An arginine, flanked by a proline and a threonine in a short loop, was the most distinctive residue of the site on the target, a leucine–tRNA ligase sequence from bony vertebrates that may represent a single domain. Beside this loop ran strands bearing leucines and phenylalanines. The binder was a nanobody, mutated in rounds that each began from the running best. Every structure and binding outcome described here was computed, and none was measured.

The target sequence was: QASERVILHCAEYEDAVATLSIMLAPMAPHIASEIWKGLSHIPNKLCTHHRWDLDVLQQPWPTVDPEYLQQPDIVDMTVLINNKFCGKVGVPQQVARDAEVIRELVLQSKLGSEYLQGRTITKFFLSPRTALVNFLVQE

The starting nanobody was: QVQLVESGGGLVQAGGSLRLSCAASGSDVSNYVMGWYRQAPGKQRELVAAIFNKLPLKYADSVKGRFTLSRDNAKNTVYLQMNSLKPEDTAVYYCNVESENDYWGQGTQVTVSS

Co-folded model of the target and the binder:
């Protein structure tokens, strides 16, 4: 037996391939049909919302789960350079405590390009609960 | 490496005042947000006040107007002046340097009797 845990672990992959085949069908119907045919014959289907008994062109067009349309929470990170306010950079809440990610996000931002590009950063300090980052740069 | 040493806690009657001190060691402490947190029995630890350099950034609504946070850069020490104390202010007060790896003091007990 393939473990039920292994099969469940692959469910998102099965759905992704199935969805890709549906979206490909208007542009490449023979290829999409071949992919779908192969996929539909795999036993023990994990995704139950597809009509595996029907051809790819008979499937409804995919819809986006409304959950994925919601934007992640954004934290306005206050950026200081040499202890002076420089501006704010929006960062995802999920990374707001990760100093290395915050450093890179600020460096890649418009603020980073304008005020940090080409400057030697000697030290970097993140205060995550206050959403404050302080770059010490060489003058 | 940051070390934090709190002092100034104790027993005080309602309406009284206390001044908490947090002496910090470490060359980079002024580049972080520092603050005071408190934890009463059976409650979660909560922010009381936060400061960056000499600029107070926040006060909890329950202490606004009664508590004042300040910093003496020469002594690398943060002070929490607590006036008009209420029994509800009874808690262990913790000094904090806010960073990815947070630095905390051991805490100092403040008890406000009626």
């Amino acid at each position: 037996q393939a473990s039920e845990r292994v099969i469940l672990h692959c469910a998102e992959y099965e759905d992704a391939v199935a969805t890709l085949s549906i979206m490909l069908a208007p542009m490449a119907p023979h290829i999409a049909s071949e992919i779908w045919k192969g996929l539909s014959h795999i036993p023990n289907k994990l995704c139950t919302h597809h009509r595996w008994d029907l051809d790819v062109l008979q499937q409804p067009w995919p819809t986006v789960d409304p959950e994925y349309l919601q934007q992640p929470d954004i934290v306005d990170m206050t950026v200081l350079i040499n202890n002076k306010f420089c501006g704010k950079v929006g960062v995802p809440q999920q990374v707001a405590r990760d100093a290395e990610v915050i450093r890179e996000l600020v460096l890649q931002s418009k603020l980073g390009s304008e005020y940090l590009q080409g400057r030697t950063i000697t030290k970097f300090f993140l205060s995550p609960r206050t959403a404050l980052v302080n770059f010490l740069v060489q003058e | 490496q940051v070390q934090l040493v709190e002092s100034g806690g104790g027993l005080v009657q309602a309406g009284g005042s206390l001044r908490l001190s947090c002496a910090a060691s470490g060359s980079d402490v002024s580049n972080y947000v520092m603050g005071w947190y408190r934890q009463a029995p059976g409650k979660q630890r909560e922010l009381v006040a936060a400061i960056f350099n000499k600029l107070p950034l926040k006060y909890a609504d329950s202490v606004k107007g009664r508590f004042t946070l300040s910093r003496d850069n020469a002594k690398n020490t943060v002070y929490l002046q607590m006036n008009s104390l209420k029994p509800e202010d009874t808690a262990v007060y913790y000094c904090n340097v806010e960073s990815e790896n947070d630095y905390w003091g051991q805490g100092t007990q403040v008890t406000v009797s009626s």

Residues were numbered sequentially along each chain, without an antibody numbering scheme.

The first round changed Glu100 to Met in the binder's CDR3. The glutamate had rested against target Ala99 and hydrogen-bonded to its backbone, close to the like charge of Asp98. The resulting nanobody was predicted to be a looser binder than the starting design. It could not be placed reliably on the target, which suggested that relieving the repulsion with a flexible side chain did not repay the lost hydrogen bond.

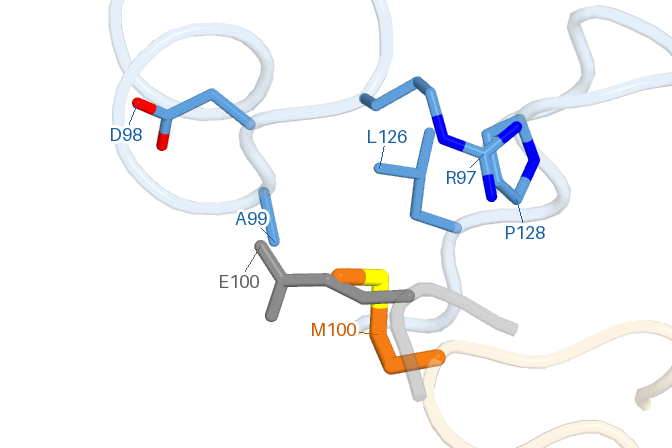
Glu100 to Met is shown near target Arg97, Asp98 and Ala99, with the old side chain gray, the new one orange and target residues blue. Only one of the repeated predictions is pictured each time, with dashes for its possible hydrogen bonds; the text goes by what most predictions agree on, which may be fewer bonds.

Round two changed Asn31 to Asp in CDR1, where the asparagine had hydrogen-bonded to target Asn83 and lain against Phe125. The prediction was a worse binder, with no dependable docked arrangement. Aspartate keeps the shape of asparagine but is charged and lacks its side-chain hydrogen-bond donor, and either difference may have mattered beside an aromatic ring.

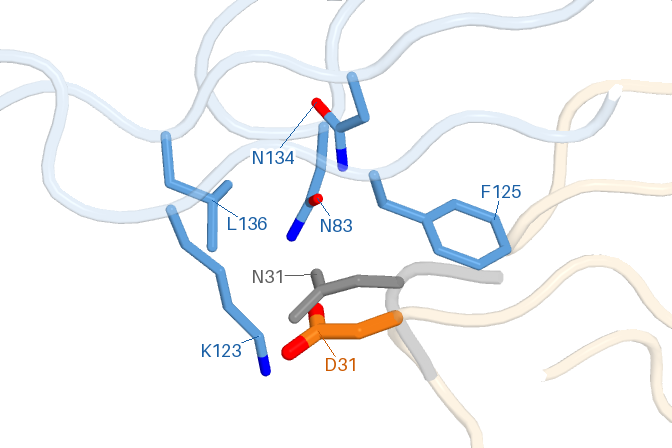
Asn31 to Asp is shown with target Asn83, Phe125 and Asn134.

Round three changed Glu100 to Pro, again removing the acid beside target Asp98 and Ala99. With proline introduced, the computed verdict for binding was improvement, and the mutation was carried forward. Pro100 made a backbone hydrogen bond to target Arg97 and met Leu126, while binder Asp28 and Tyr32 gained packing against target Lys123 and Leu126, respectively. Since methionine had also removed the charge, the benefit probably came from proline's shaping of the loop.

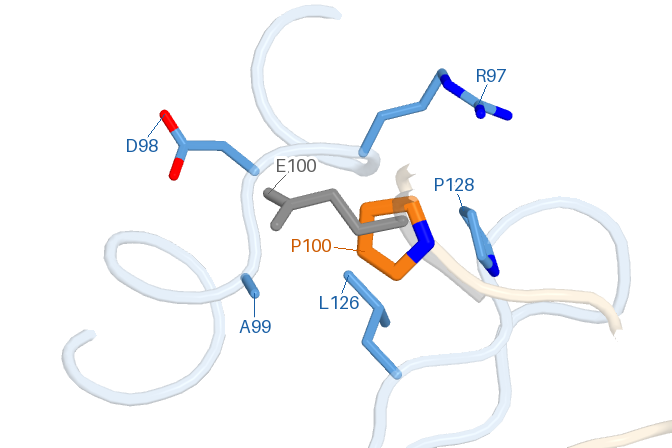
Glu100 to Pro is shown with target Arg97, Asp98, Ala99 and Leu126.

Round four changed Val33 to Pro in CDR1. The valine had touched target Ser127, Thr130 and Leu132, with a backbone hydrogen bond to Ser127. Predicted binding was better than that of the running best, and this proline was also kept. It lay against Ser127 and Leu132 without the hydrogen bond. Binder Tyr37 and Ala50 now packed against target Arg129 and Thr130, the bond from binder Asn31 to target Asn83 reappeared, and binder Asp28 parted from target Lys123 and Phe125. A stiffer CDR1 may have seated the nanobody closer to the arginine loop.

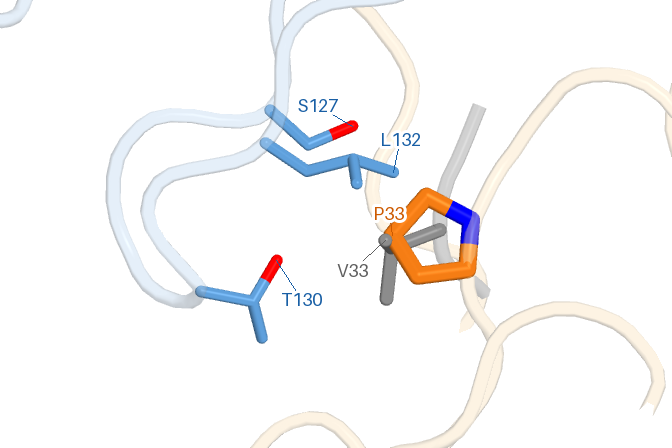
Val33 to Pro is shown with target Ser127, Thr130 and Leu132.

In round five the mutation under evaluation was Leu57 to Gly, at a CDR2 position that had leaned on target Leu132. The product was modelled as a far looser binder than the running best, and its placement was uncertain. Glycine presumably gave up the hydrophobic contact and made the backbone more mobile.

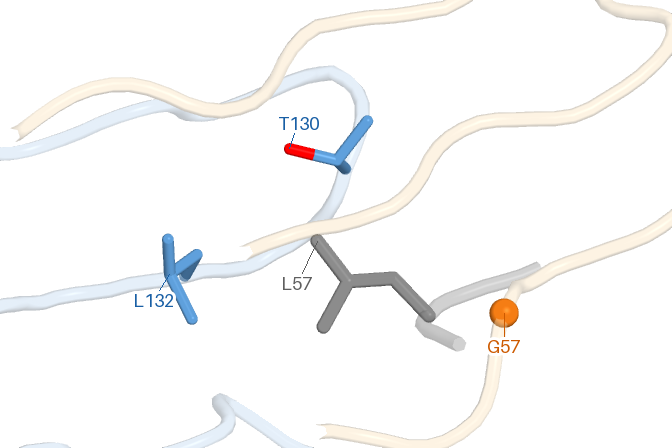
Leu57 to Gly is superimposed on the earlier design's pose, beside target Thr130 and Leu132.

Round six changed Tyr32 to Arg, replacing a CDR1 ring that had rested on target Phe125. The prediction was a much worse binder, for which no credible complex emerged. A flexible, charged chain was probably a poor substitute for an aromatic face at this spot.

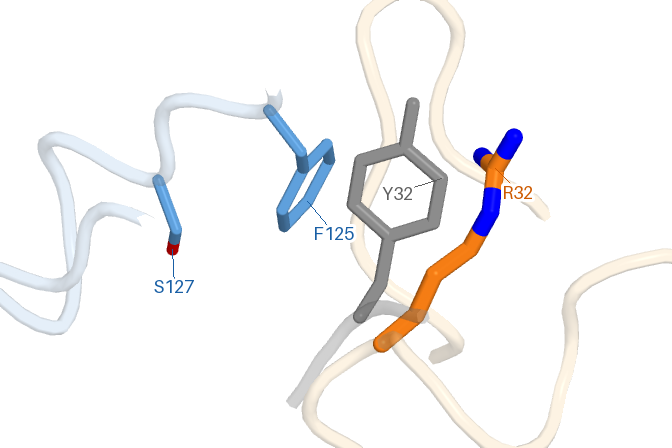
Tyr32 to Arg is shown with target Phe125 and Ser127.

Round seven changed Ala50 to Leu in CDR2, where the alanine had abutted target Thr130. With leucine in place, the computed verdict was severe impairment of binding. No reliable bound position was found, perhaps because the space against the threonine admitted little more than a methyl group.

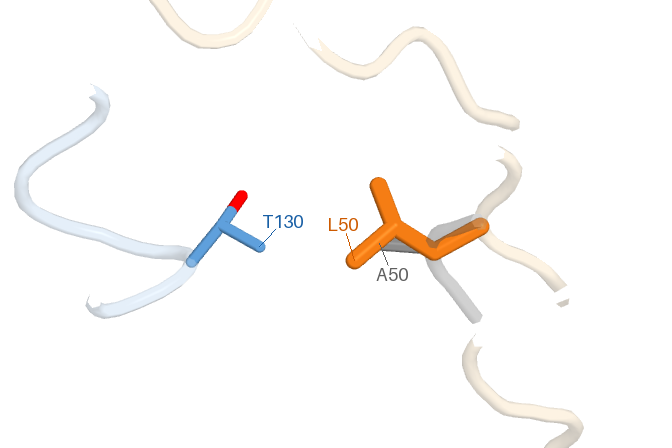
Ala50 to Leu is shown with target Thr130.

Round eight changed Glu98 to Leu in CDR3. The glutamate had lain along target Ser127, Pro128 and Arg129, making a backbone hydrogen bond to Ser127 and a salt bridge with Arg129. It had also hydrogen-bonded to the backbone of Arg129 and Thr130 and to the threonine's side chain. Modelled binding was far worse than that of the running best, without a trustworthy docking. The likely cause was that a hydrocarbon side chain could satisfy none of the loop's polar groups.

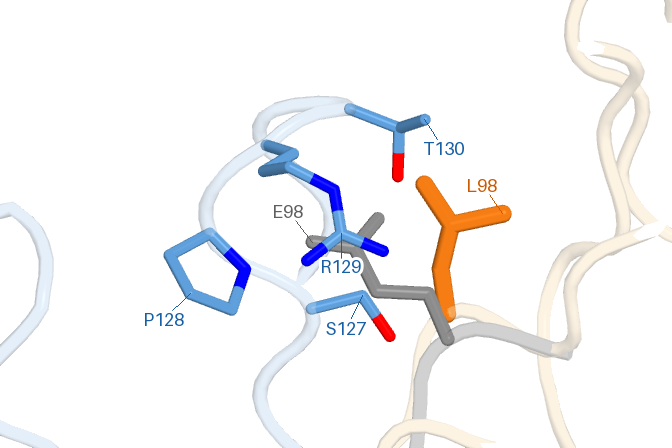
Glu98 to Leu is superimposed on the earlier design's pose, with target Ser127, Pro128, Arg129 and Thr130.

Round nine combined Asp28 to Ser with Tyr32 to Phe in CDR1. The aspartate by then had no persistent target contact, whereas the tyrosine lay against target Phe125. The resulting nanobody was predicted to be a far tighter binder than the running best, and both mutations were retained. Ser28 remained free of the target, Phe32 kept the contact with Phe125, and binder Pro33 lost its packing with target Leu132. These contacts did not explain the gain, and neither mutation could be credited separately.

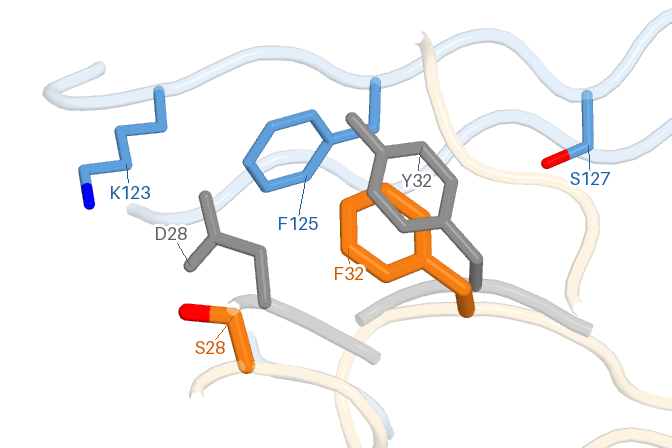
Asp28 to Ser and Tyr32 to Phe are shown with target Lys123, Phe125 and Ser127.

Round ten changed Lys54 to Asp, at a CDR2 position with no lasting hold on the target. The prediction was essentially no change in binding, and the lysine stayed. The aspartate likewise found no partner, so the charge reversal was probably too remote to matter.

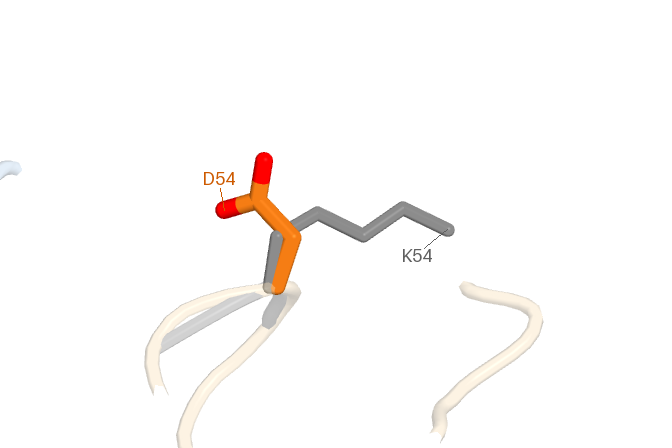
Lys54 to Asp is shown, with no target residue near enough to be drawn.

Round eleven paired Asn53 to Ser with Leu57 to Lys in CDR2. The asparagine had only grazed target Asn83, while the leucine had met target Leu132. With both introduced, the computed verdict was a large impairment of binding, and the complex was poorly defined. A charge placed against Leu132 was a plausible cause, given the earlier result with glycine, although the serine could not be excluded.

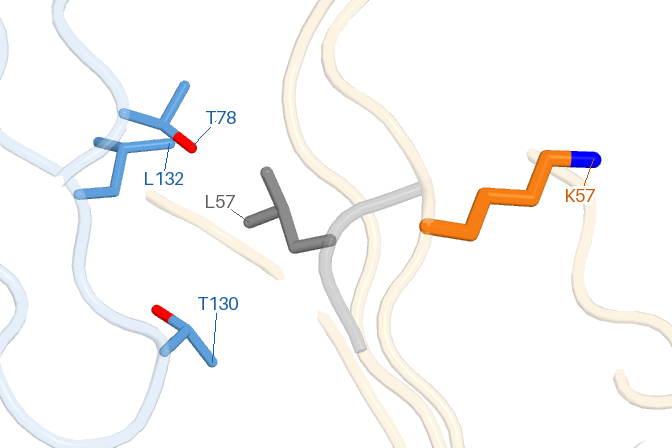
Leu57 to Lys is superimposed on the earlier design's pose, near target Thr78, Thr130 and Leu132.

Round twelve changed Glu98 to Gln, at the binder residue that hydrogen-bonded to the target loop and paired with Arg129. Predicted binding was far worse than that of the running best, and no convincing pose remained. Because glutamine is almost the same size, the result pointed to a need for the carboxylate, which both carries charge and accepts hydrogen bonds at either oxygen.

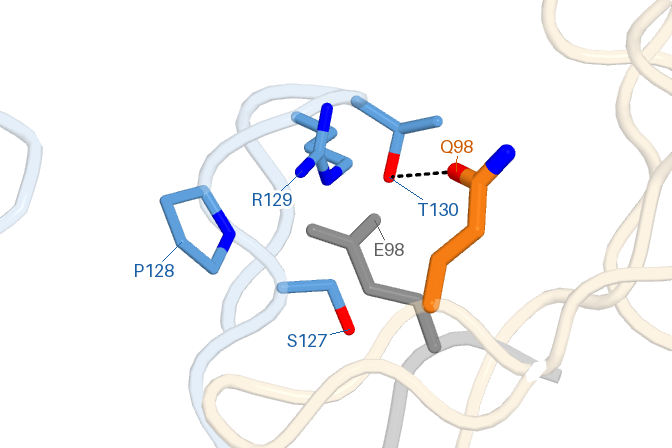
Glu98 to Gln is shown with target Ser127, Arg129 and Thr130.

Round thirteen evaluated Glu98 to Tyr, replacing the same partner of target Ser127, Arg129 and Thr130. This variant was modelled as a much looser binder than the running best and could not be docked with any certainty. The bulky, neutral phenol apparently stood in for the carboxylate no better than leucine or glutamine had.

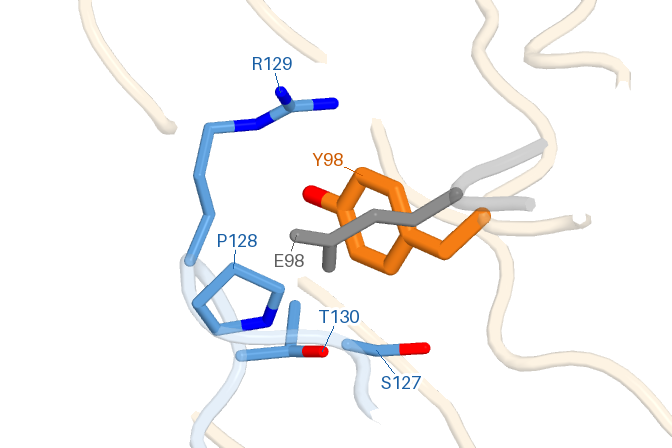
Glu98 to Tyr is superimposed on the earlier design's pose, with target Ser127, Arg129 and Thr130.

Round fourteen changed Pro33 to Gln, where the binder's proline had sat against target Ser127. The prediction was a far worse binder, of unresolved orientation. Valine and proline had both been accommodated, so a longer polar chain may have crowded the site while also freeing the backbone.

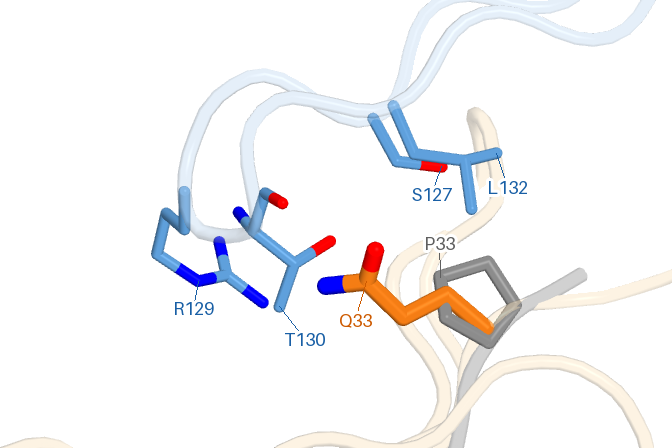
Pro33 to Gln is shown with target Ser127, Arg129, Thr130 and Leu132.

Round fifteen changed Ser30 to Thr in CDR1, where the serine had just brushed target Asn83. With threonine introduced, the computed verdict was no appreciable change in binding, and the serine was kept. The new contact was equally faint, suggesting that an added methyl group counted for little at the rim.

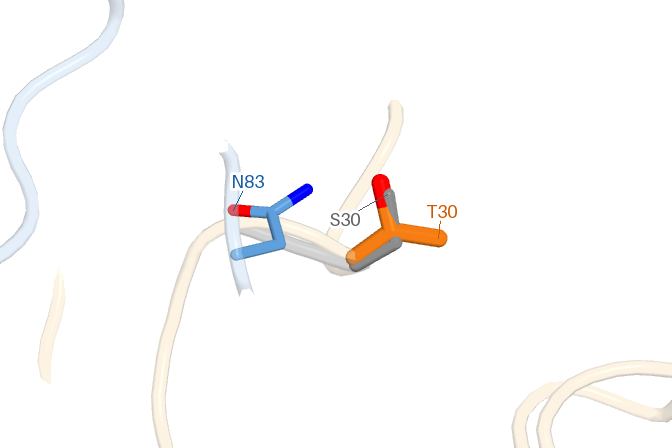
Ser30 to Thr is shown with target Asn83.

Round sixteen combined Leu57 to Met in CDR2 with Asn96 to Leu in CDR3. The original residues had, respectively, touched target Leu132 and hydrogen-bonded to target Arg129. Predicted binding was far worse than that of the running best. Met57 made no consistent contact, and Leu96 scarcely reached Arg129. That arginine also lost its hydrogen bond with binder Tyr37 and its salt bridge with binder Glu98, while target Thr130 exchanged binder Ala50 for Pro33 and Lys58. The polar network seemed to have loosened, although the effects of the two mutations could not be separated.

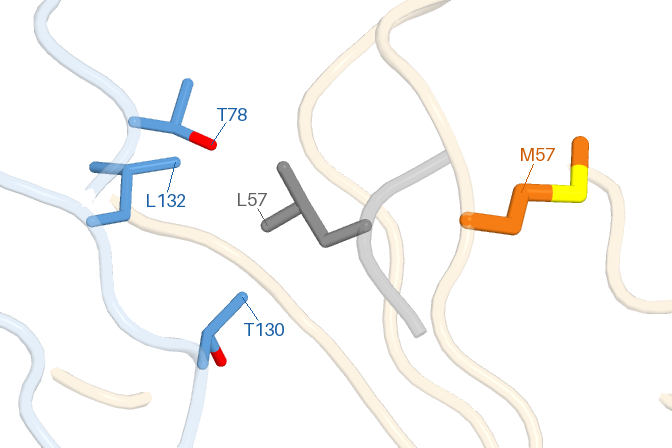
Leu57 to Met is shown with target Thr78, Thr130 and Leu132.

The best design overall came from round nine and carried Asp28 to Ser, Tyr32 to Phe, Val33 to Pro and Glu100 to Pro. It was predicted to bind far better than the starting nanobody, through a confidently modelled interface.

Its sequence was: QVQLVESGGGLVQAGGSLRLSCAASGSSVSNFPMGWYRQAPGKQRELVAAIFNKLPLKYADSVKGRFTLSRDNAKNTVYLQMNSLKPEDTAVYYCNVESPNDYWGQGTQVTVSS

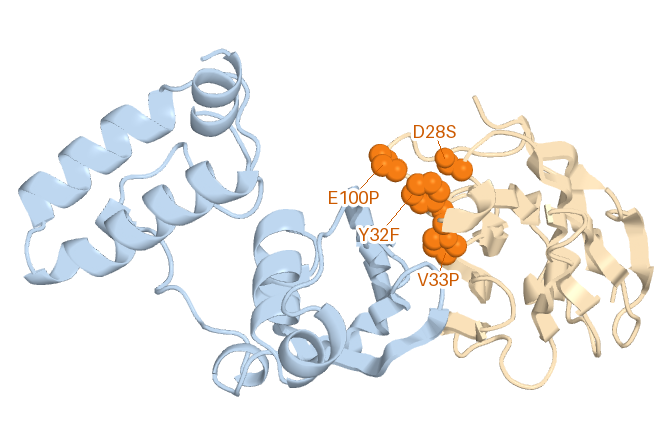
The whole final complex is shown with the target pale blue, the binder pale orange and the side chains that differ from the start as orange spheres.

Taken together, the predictions favored a binder that met the target's arginine loop with precise polar chemistry. Glutamate at binder position 98 was central, with Tyr37 and Asn96 hydrogen-bonding to target Arg129 and Asp102 forming a salt bridge to it. The neighboring strands called for hydrophobic partners: an aromatic ring at binder position 32 for target Phe125, and leucine at 57 for target Leu132. Binder Phe52 and Leu55, neither of which was varied, extended this cover to target Leu80 and Phe85. The models also favored a neutral amide at binder position 31, a small residue at 50, and proline at 33 and 100, while positions 30 and 54 tolerated the substitutions tried. They weighed against removing the carboxylate at 98, placing long side chains at 33 or 50, giving up the leucine at 57, or bringing charge to 31 or 32.